# Side-chain edits at the interface of a minibinder and a polyketide cyclase

The target was a polyketide cyclase from Pseudomonadota, or possibly one domain of that protein. Its binding site combined a helical stretch, rich in aliphatic and basic side chains, with neighbouring strands and loops that presented proline, leucine and phenylalanine.

Target sequence: MKTVHVEARTLAPAAEIWRLWLDVENSPQWDTDVEWSRMNGPFSVGHRGEFKLKNGPRLSFVLDEVREQQSYANTVRFFPGFHVRFTHEIRRGSGKGIVVQHGAQFSGPLAPILGLVLRKKIHAALSLAMKNMVALAERRPQPAASQAA

Starting sequence of the 72-residue minibinder: DEEEDSEEDTEEEKAAKKLVVDLLEAAKRLAAEVADKLSPEERAAAYQSIYIGSYLVPVMMDDDEKRRLRRQ

Computed backbone of the complex, before any changes:
């Protein structure tokens, strides 16, 4: 097992999902395993951030992909031999709305073993965070512009 | 209490969990045995890795949370 991912379909605008992702300091509102989170610079490739897990370690990450309103990814080095790249992607659905995907890619010499051990917990954590985030995004009013005069 | 078991672990998953626990315990024993031979920086790095690993092990040890399902 090298990756874990979850998806959700939503009528929320891509821009609203993007806004929630960029609001790193408020990400604990939907990513409830996180006590606090911050960027140490701009939200762009090569810049770092930090976060504290509830009852857990303080970790740092680096952004290695940022495509406005499309995707971003950040890599966390838990310890030598085990890294997790967290992926975030928006794509068009086949019908109305968009599909939002969150994922975790395990890498390093311990990734095959730790991937097997962690997959269920990571899948559950990603699922809960996705559910919460989409719920926040959908609380925004949809534009009412479809009413032609 | 509010958490319910999801899926039973496969034999492969059980073996991997045991291996990771064994590796963590071996790392703890080794760090203790060589602590006086490590530089302060090396000790700090070892302790940080063990701390992070110990945090991950409770996440992996879902069985304790599943046992919150006492009688029905």
């Amino acid at each position: 097992m090298k990756t874990v991912h979850v998806e959700a379909r939503t009528l929320a605008p891509a821009a609203e999902i993007w806004r929630l992702w960029l609001d790193v300091e408020n990400s604990p509102q939907w990513d409830t395993d996180v006590e606090w989170s911050r960027m140490n610079g701009p939200f762009s490739v090569g810049h770092r951030g930090e976060f504290k897990l509830k009852n857990g370690p303080r970790l740092s990450f680096v952004l290695d992909e940022v495509r406005e309103q499309q995707s971003y990814a950040n890599t966390v080095r838990f310890f030598p031999g085990f890294h997790v790249r967290f992926t975030h992607e928006i794509r068009r659905g086949s019908g109305k709305g968009i599909v939002v995907q969150h994922g975790a890619q395990f890498s390093g010499p311990l990734a095959p073993i730790l991937g097997l051990v962690l997959r269920k917990k990571i899948h559950a954590a990603l699922s809960l965070a996705m559910k919460n985030m989409v719920a926040l995004a959908e609380r925004r009013p949809q534009p009412a512009a479809s009413q032609a005069a | 209490d509010e958490e319910e078991d999801s899926e039973e672990d496969t034999e492969e998953e059980k073996a991997a969990k045991k291996l990771v626990v064994d590796l963590l315990e071996a790392a703890k024993r080794l760090a203790a045995e060589v602590a006086d031979k490590l530089s302060p920086e090396e000790r700090a790095a070892a302790y940080q890795s063990i701390y992070i690993g110990s945090y991950l092990v409770p996440v992996m040890m879902d069985d304790d949370e599943k046992r919150r399902l006492r009688r029905q």

All structures were computed, and each change in binding described here was a prediction rather than a measurement.

In the starting design, binder helix 2 lay against target Ile113, Leu114, Leu116 and Val117, while binder Asp9 and Glu13 formed salt bridges at the target's Arg119 and Lys120 patch. Binder helix 3 covered much of the target's Leu53 to Leu59 segment, along with Phe78, Phe79 and Phe82. Each candidate was made by editing the best binder so far, called the incumbent, and its edits were carried forward only if it replaced that design.

## Helix 2 and the centre of helix 3

The first candidate carried arginine in place of Asp22 and lysine in place of Glu33, and predicted affinity rose. Neither helix 2 position held a lasting contact with the target before or after. Elsewhere, binder Tyr51 gained packing against target Gly56, and binder Leu56 took over from Met60 against target Leu118. The charge reversals may have acted indirectly, but the contacts did not clearly explain the gain. Both edits were kept.

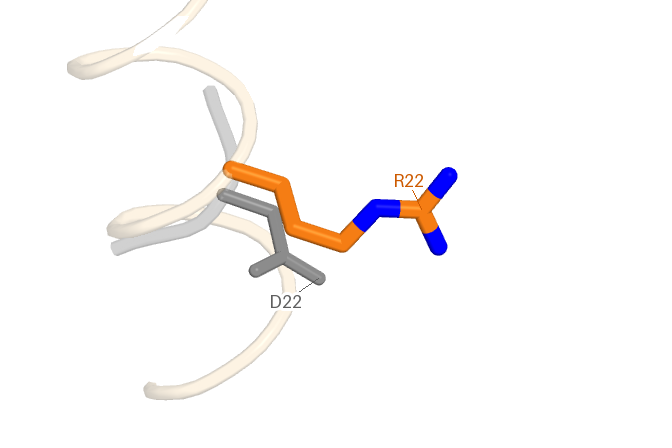
Arginine in place of binder Asp22, with the old side chain gray and the new one orange; target residues, blue in the close-ups, were too distant to be drawn here. In every panel, a dashed line is a polar contact in that particular model; only those that persist from model to model count as bonds in the text.

With leucine in place of Ile52, the binder was less likely to bind, by the model. The isoleucine, in helix 3, had nestled among target Pro57, Leu59, Phe78 and Phe79. The candidate could not be placed reliably on the target, so its new contacts were unknown. Because leucine has the same size but branches farther from the backbone, the result suggested that shape mattered in this hydrophobic patch. The incumbent stood.

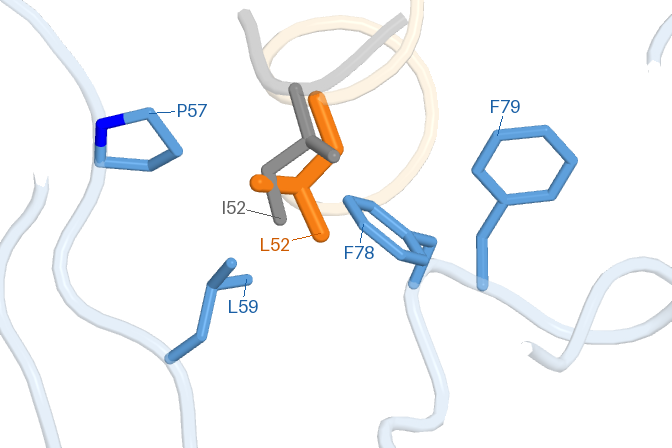
Leucine in place of binder Ile52, with target Pro57, Leu59, Phe78 and Phe79.

Proline in place of Glu8, together with valine in place of Ile52, raised predicted affinity, and this candidate became the incumbent. In the binder's loop, Glu8 had made a backbone hydrogen bond to target Lys120, which the proline only grazed. Valine retained target Pro57, Phe78 and Phe79 but not Leu59. Binder Gln48 gained a hydrogen bond to the backbone of target Arg58, and binder Met60 gained packing on target Val117, while binder Ala16 and Leu56 lost target Leu116 and Phe78, respectively. Valine shares the beta branching of isoleucine, which may explain why it was accommodated where leucine was not, although neither edit was tested alone.

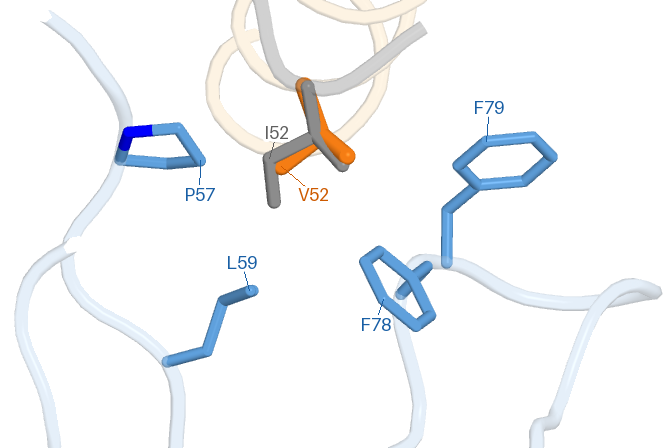
Valine in place of binder Ile52, with target Pro57, Leu59, Phe78 and Phe79.

Lysine in place of Leu19 left predicted affinity about level and was not adopted. Both side chains rested on target Ile113 from helix 2, and added packing by binder Ala16, Val20 and Met60 brought no evident benefit. The hydrocarbon stem of lysine could plausibly stand in for leucine while its charged tip stayed in water.

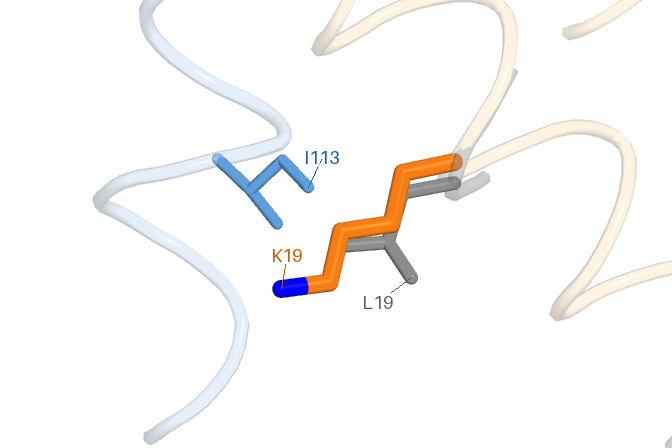
Lysine in place of binder Leu19, beside target Ile113.

When threonine in place of Asp9 was combined with phenylalanine in place of Leu23, predicted affinity fell. The loop aspartate had formed a salt bridge with target Lys120, whereas threonine found no regular partner. In helix 2, the phenylalanine merely traded a glancing contact with target Leu110 for one with Ile113. Binder Glu7 also lost its backbone hydrogen bond to target Lys120, and binder Glu13 its packing on target Leu116. A loosened loop was a reasonable explanation, but the edits were not separated, and both were discarded.

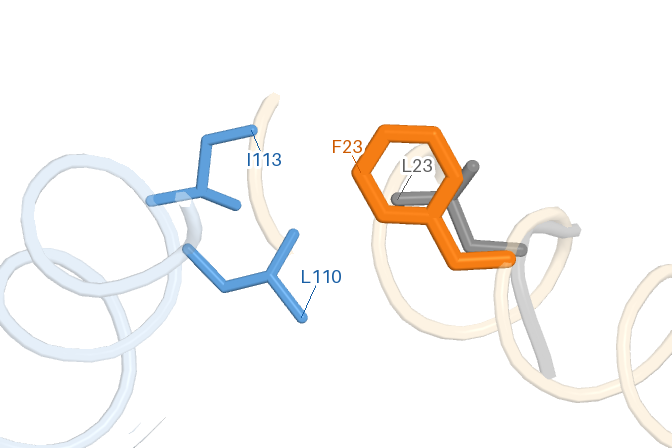
Phenylalanine in place of binder Leu23, with target Leu110 and Ile113.

## The helix 3 tyrosines

A candidate with serine in place of Lys17 and glutamine in place of Tyr51 was less likely to bind, by the model, and was set aside. The helix 2 lysine had lain against target Val117, and the tyrosine against target Gly56 and Pro57. Their smaller replacements only brushed Val117 and Pro57. The hydrogen bond from binder Gln48 to target Arg58 also disappeared, and new packing by binder Ala16, Val20 and Asp63 did not compensate. Aromatic rings stack well on proline, so the missing ring may have contributed, as may the shorter side chain at position 17.

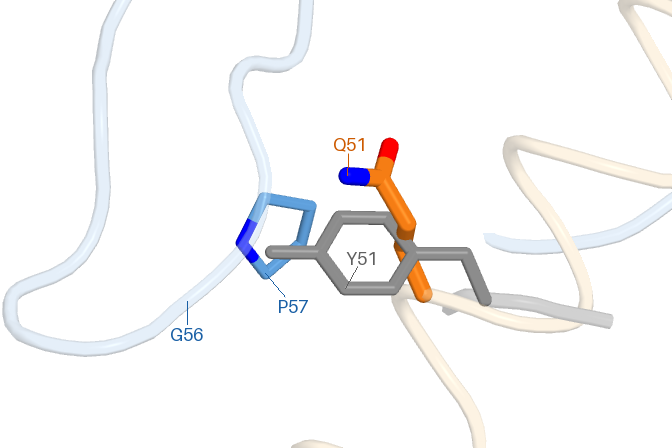
Glutamine in place of binder Tyr51, with target Gly56 and Pro57.

Glutamate in place of Tyr55 and leucine in place of Val59 together lowered predicted affinity. The tyrosine had spanned target Leu53, Asn55, Gly56 and Pro57, of which glutamate reached only Gly56 and Pro57. The valine had met target Lys121, whereas leucine met target Asn55. Binder Gln48 again lost its hydrogen bond, though binder Ala16, Val20 and Val52 gained packing. A carboxylate was probably a poor substitute for a broad ring on this uncharged surface, but the leucine could have shared responsibility. Neither edit was retained.

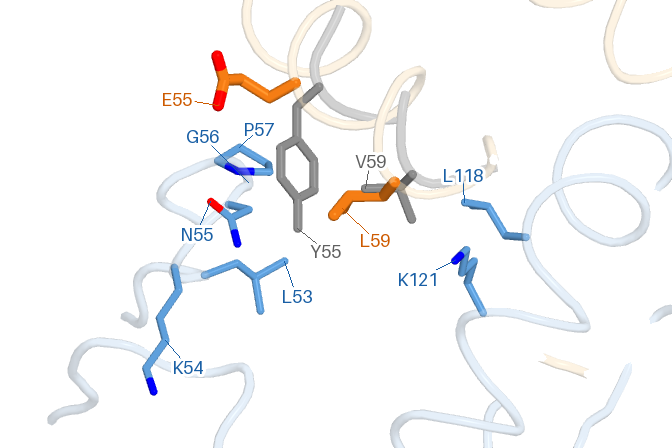
Glutamate in place of binder Tyr55 and leucine in place of binder Val59, with target Leu53 through Pro57, Leu118 and Lys121.

## Around the hydrophobic core

The next candidate had aspartate in place of Glu7 and lysine in place of Leu23, and its predicted affinity fell below the incumbent's. The backbone hydrogen bond from loop position 7 to target Lys120 gave way to a marginal contact. The new lysine settled against target Leu110, which leucine had scarcely reached, and binder Ala16 regained target Leu116. The lost bond may have outweighed this packing, but the contacts did not establish the cause. The edits were dropped.

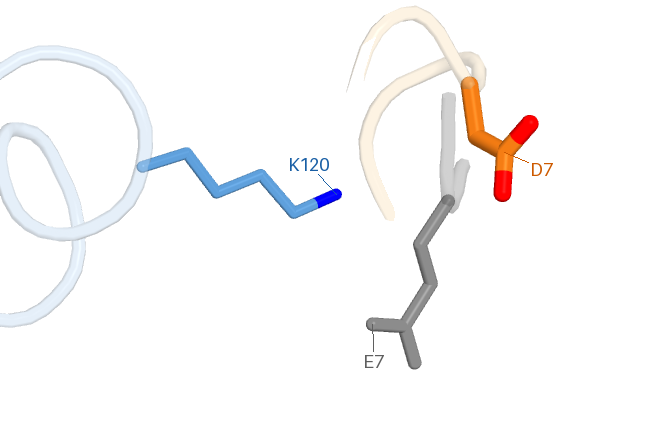
Aspartate in place of binder Glu7, beside target Lys120.

Glutamate in place of Ala16, paired with tyrosine in place of Gln48, made the binder far less likely to bind, by the model. The alanine in helix 2 had sat just within reach of target Ile113, Leu116 and Val117, and the glutamine in helix 3 had bonded to the backbone of target Arg58. No dependable arrangement of the new complex emerged. A charge facing hydrophobic residues, a bulky ring against the target strand, or both could have been responsible. The incumbent remained.

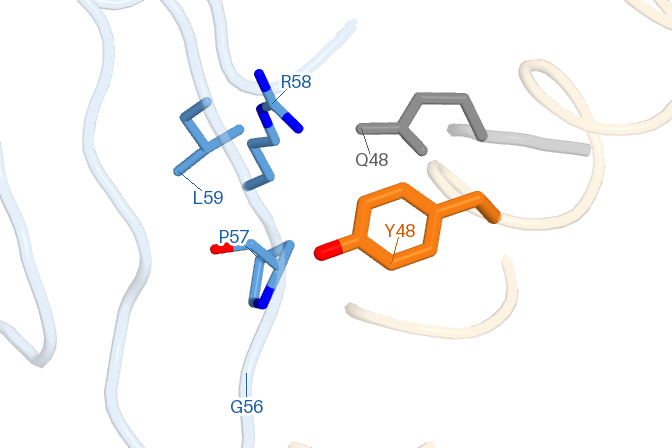
Tyrosine in place of binder Gln48, overlaid on the incumbent's pose, with target Gly56, Pro57, Arg58 and Leu59.

With glutamate in place of Asp5 and lysine in place of Arg29, predicted affinity was essentially unchanged, so neither edit was kept. The longer acid in helix 1 reached target Ala124, where aspartate had held no consistent contact. Position 29 in helix 2 stayed out of the interface with either residue. Both edits preserved charge, which fitted the neutral result.

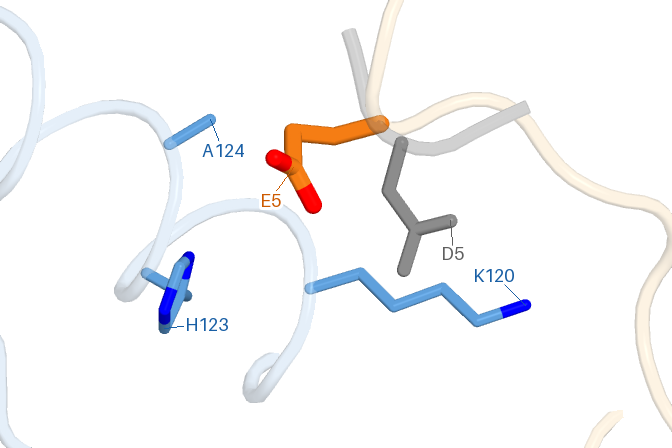
Glutamate in place of binder Asp5, with target Lys120, His123 and Ala124.

Leucine in place of Glu7 and histidine in place of Gln48 gave a candidate more likely to bind, by the model, and both were carried forward. Histidine preserved the hydrogen bond to the backbone of target Arg58, and binder Leu56 recovered its packing on target Phe78. The new leucine only skimmed target Lys120, without the earlier backbone bond, so losing that bond did not always accompany a decline. The more rigid histidine may have held helix 3 more favorably against the strand, although its contribution was not isolated.

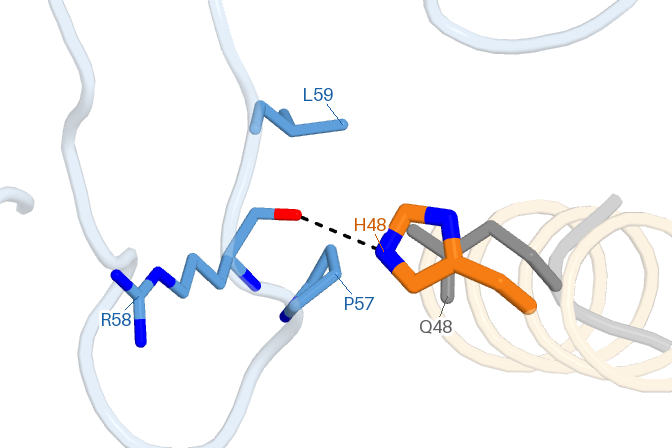
Histidine in place of binder Gln48, with target Pro57, Arg58 and Leu59.

A single edit, glycine in place of Pro58, raised predicted affinity and produced a new incumbent. Neither residue engaged the target steadily, yet binder Ala16 and Val20 in helix 2 both gained packing against target Ile113. Position 58 lay within helix 3, where proline cannot donate the usual backbone hydrogen bond. Removing it may have relieved strain and let the helices seat better, even though glycine is itself a weak helix former.

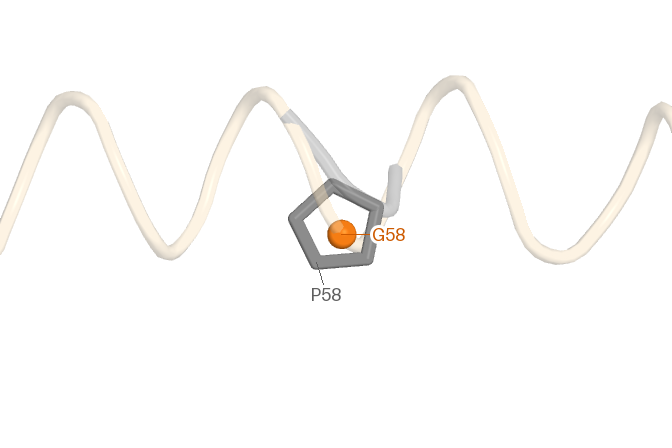
Glycine in place of binder Pro58, with no target residue near enough to be drawn.

## Helix 1 and the target's helical edge

For tyrosine in place of Glu4 with threonine in place of Gly53, predicted affinity fell sharply, and the candidate was rejected. The helix 1 glutamate had lightly touched target Arg119 and Lys120, whereas tyrosine hydrogen-bonded to Arg119 and lay against Lys120 and His123. Binder position 53, in helix 3, remained at the fringe of target Phe79. Binder Ala16 gained target Leu116, but it and Val20 lost target Ile113, and binder Asp5 lost a hydrogen bond that it had by then formed to the backbone of target Ala124. Either larger side chain might have displaced the helices, showing how new local contacts could accompany a poorer design overall.

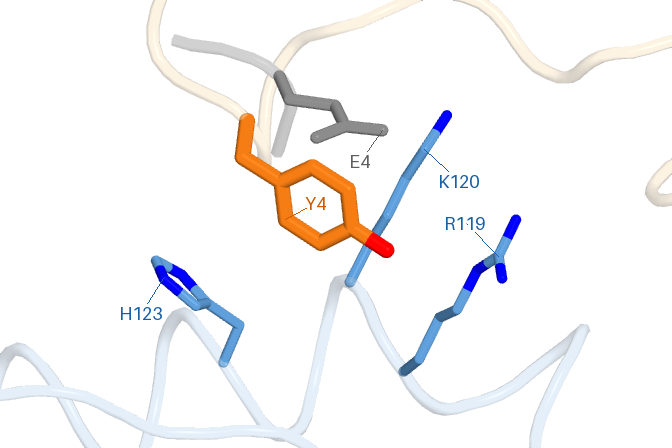
Tyrosine in place of binder Glu4, with target Arg119, Lys120 and His123.

Glutamate in place of Asp5, now with proline in place of Glu11, left the binder about as likely to bind, by the model. Like aspartate, the glutamate hydrogen-bonded to and rested on target His123, but it lacked the bond to the Ala124 backbone. Binder position 11 had no stable target contact in either form, and its location early in helix 2 probably made proline tolerable. The incumbent was retained.

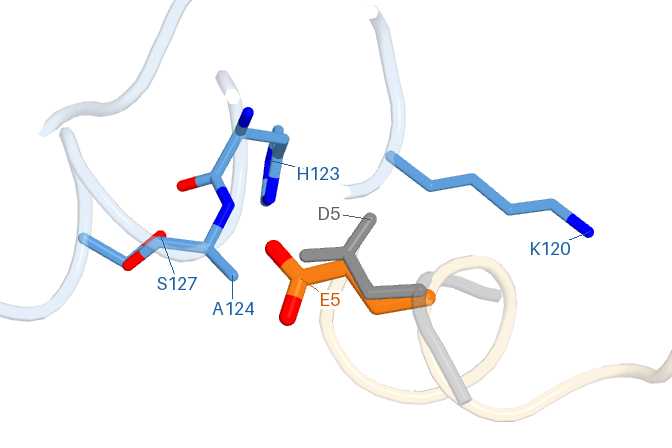
Glutamate in place of binder Asp5, with target Lys120, His123, Ala124 and Ser127.

Combining glutamate in place of Asp5 with glycine in place of Ala16 made no appreciable difference to predicted affinity. Here the glutamate kept the hydrogen bonds to target His123 and Ala124 and added packing on Ala124. Alanine had packed against target Ile113, whereas glycine only grazed Ile113 and Val117, and binder Val20 lost target Val117. The alanine's methyl group thus appeared dispensable, but the edits were not adopted.

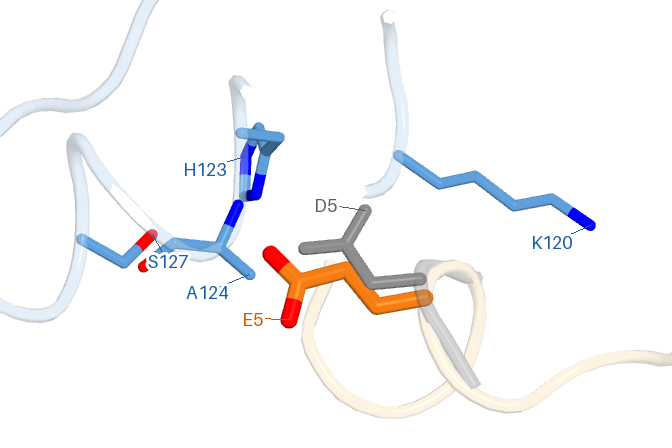
Glutamate in place of binder Asp5, shown among target Lys120, His123, Ala124 and Ser127.

With aspartate in place of Glu3 and glutamate in place of Asp5, predicted affinity held steady and the incumbent stayed. Neither acid at position 3 of helix 1 had a persistent target partner. The glutamate at position 5 again preserved the aspartate's interactions and added packing against target Ala124, apparently to little effect.

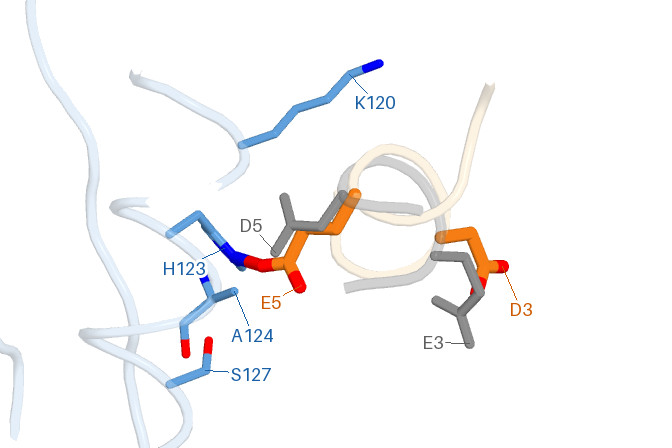
Glutamate in place of binder Asp5 and aspartate in place of binder Glu3, with target Lys120, His123, Ala124 and Ser127.

On its own, glutamate in place of Asp5 neither raised nor lowered predicted affinity noticeably, and it was not kept. It leaned on target Ala124 but gave up the aspartate's hydrogen bonds and its packing on target His123. These contacts had varied among candidates with similar outcomes, which suggested that their exact arrangement mattered little.

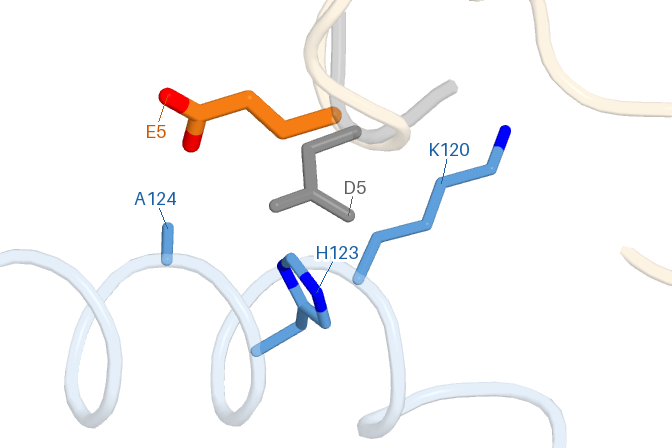
Glutamate in place of binder Asp5, near target Lys120, His123 and Ala124.

## The interface as a whole

The best design was the incumbent established by glycine in place of Pro58. It also carried Leu7, Pro8, Arg22, Lys33, His48 and Val52, and it was far more likely to bind, by the model, than the starting design. Its interface was predicted with confidence, and in that structure binder Leu7 did form a backbone hydrogen bond to target Lys120.

Final sequence: DEEEDSLPDTEEEKAAKKLVVRLLEAAKRLAAKVADKLSPEERAAAYHSIYVGSYLVGVMMDDDEKRRLRRQ

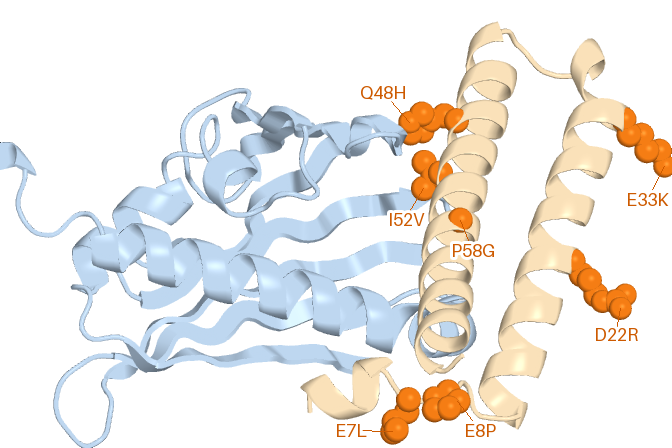
The whole final complex, with the target pale blue, the binder pale orange and the side chains that differed from the start as orange spheres.

The predictions favored a binder whose helix 3 offered a closely fitted hydrophobic face. This meant a beta-branched residue at position 52 against target Pro57, Leu59, Phe78 and Phe79, and tyrosines at 51 and 55 over target Gly56 and Pro57. Binder Leu56, Val59 and Met60 extended that face toward the target's helical stretch. Position 48 suited a hydrogen-bonding side chain, such as histidine, directed at the backbone of target Arg58, and position 58 fared better as glycine than as proline. On helix 2, the favored designs kept a small residue at 16, valine at 20 and side chains with substantial hydrocarbon at 17 and 19, facing target Ile113, Leu114 and Val117. They also retained acids at 9 and 13, with the latter bridging target Arg119 and Lys120 in the final complex, while either acid served at position 5.

The predictions argued most directly against leucine at binder position 52. Less certainly, because the edits came in pairs, they disfavored smaller polar residues in place of the tyrosines, loss of the acid at 9, a charge at 16, and added bulk at 4, 48 or 53 of the kind tested. They favored preserving the fit of helices 2 and 3 over adding contacts at the periphery.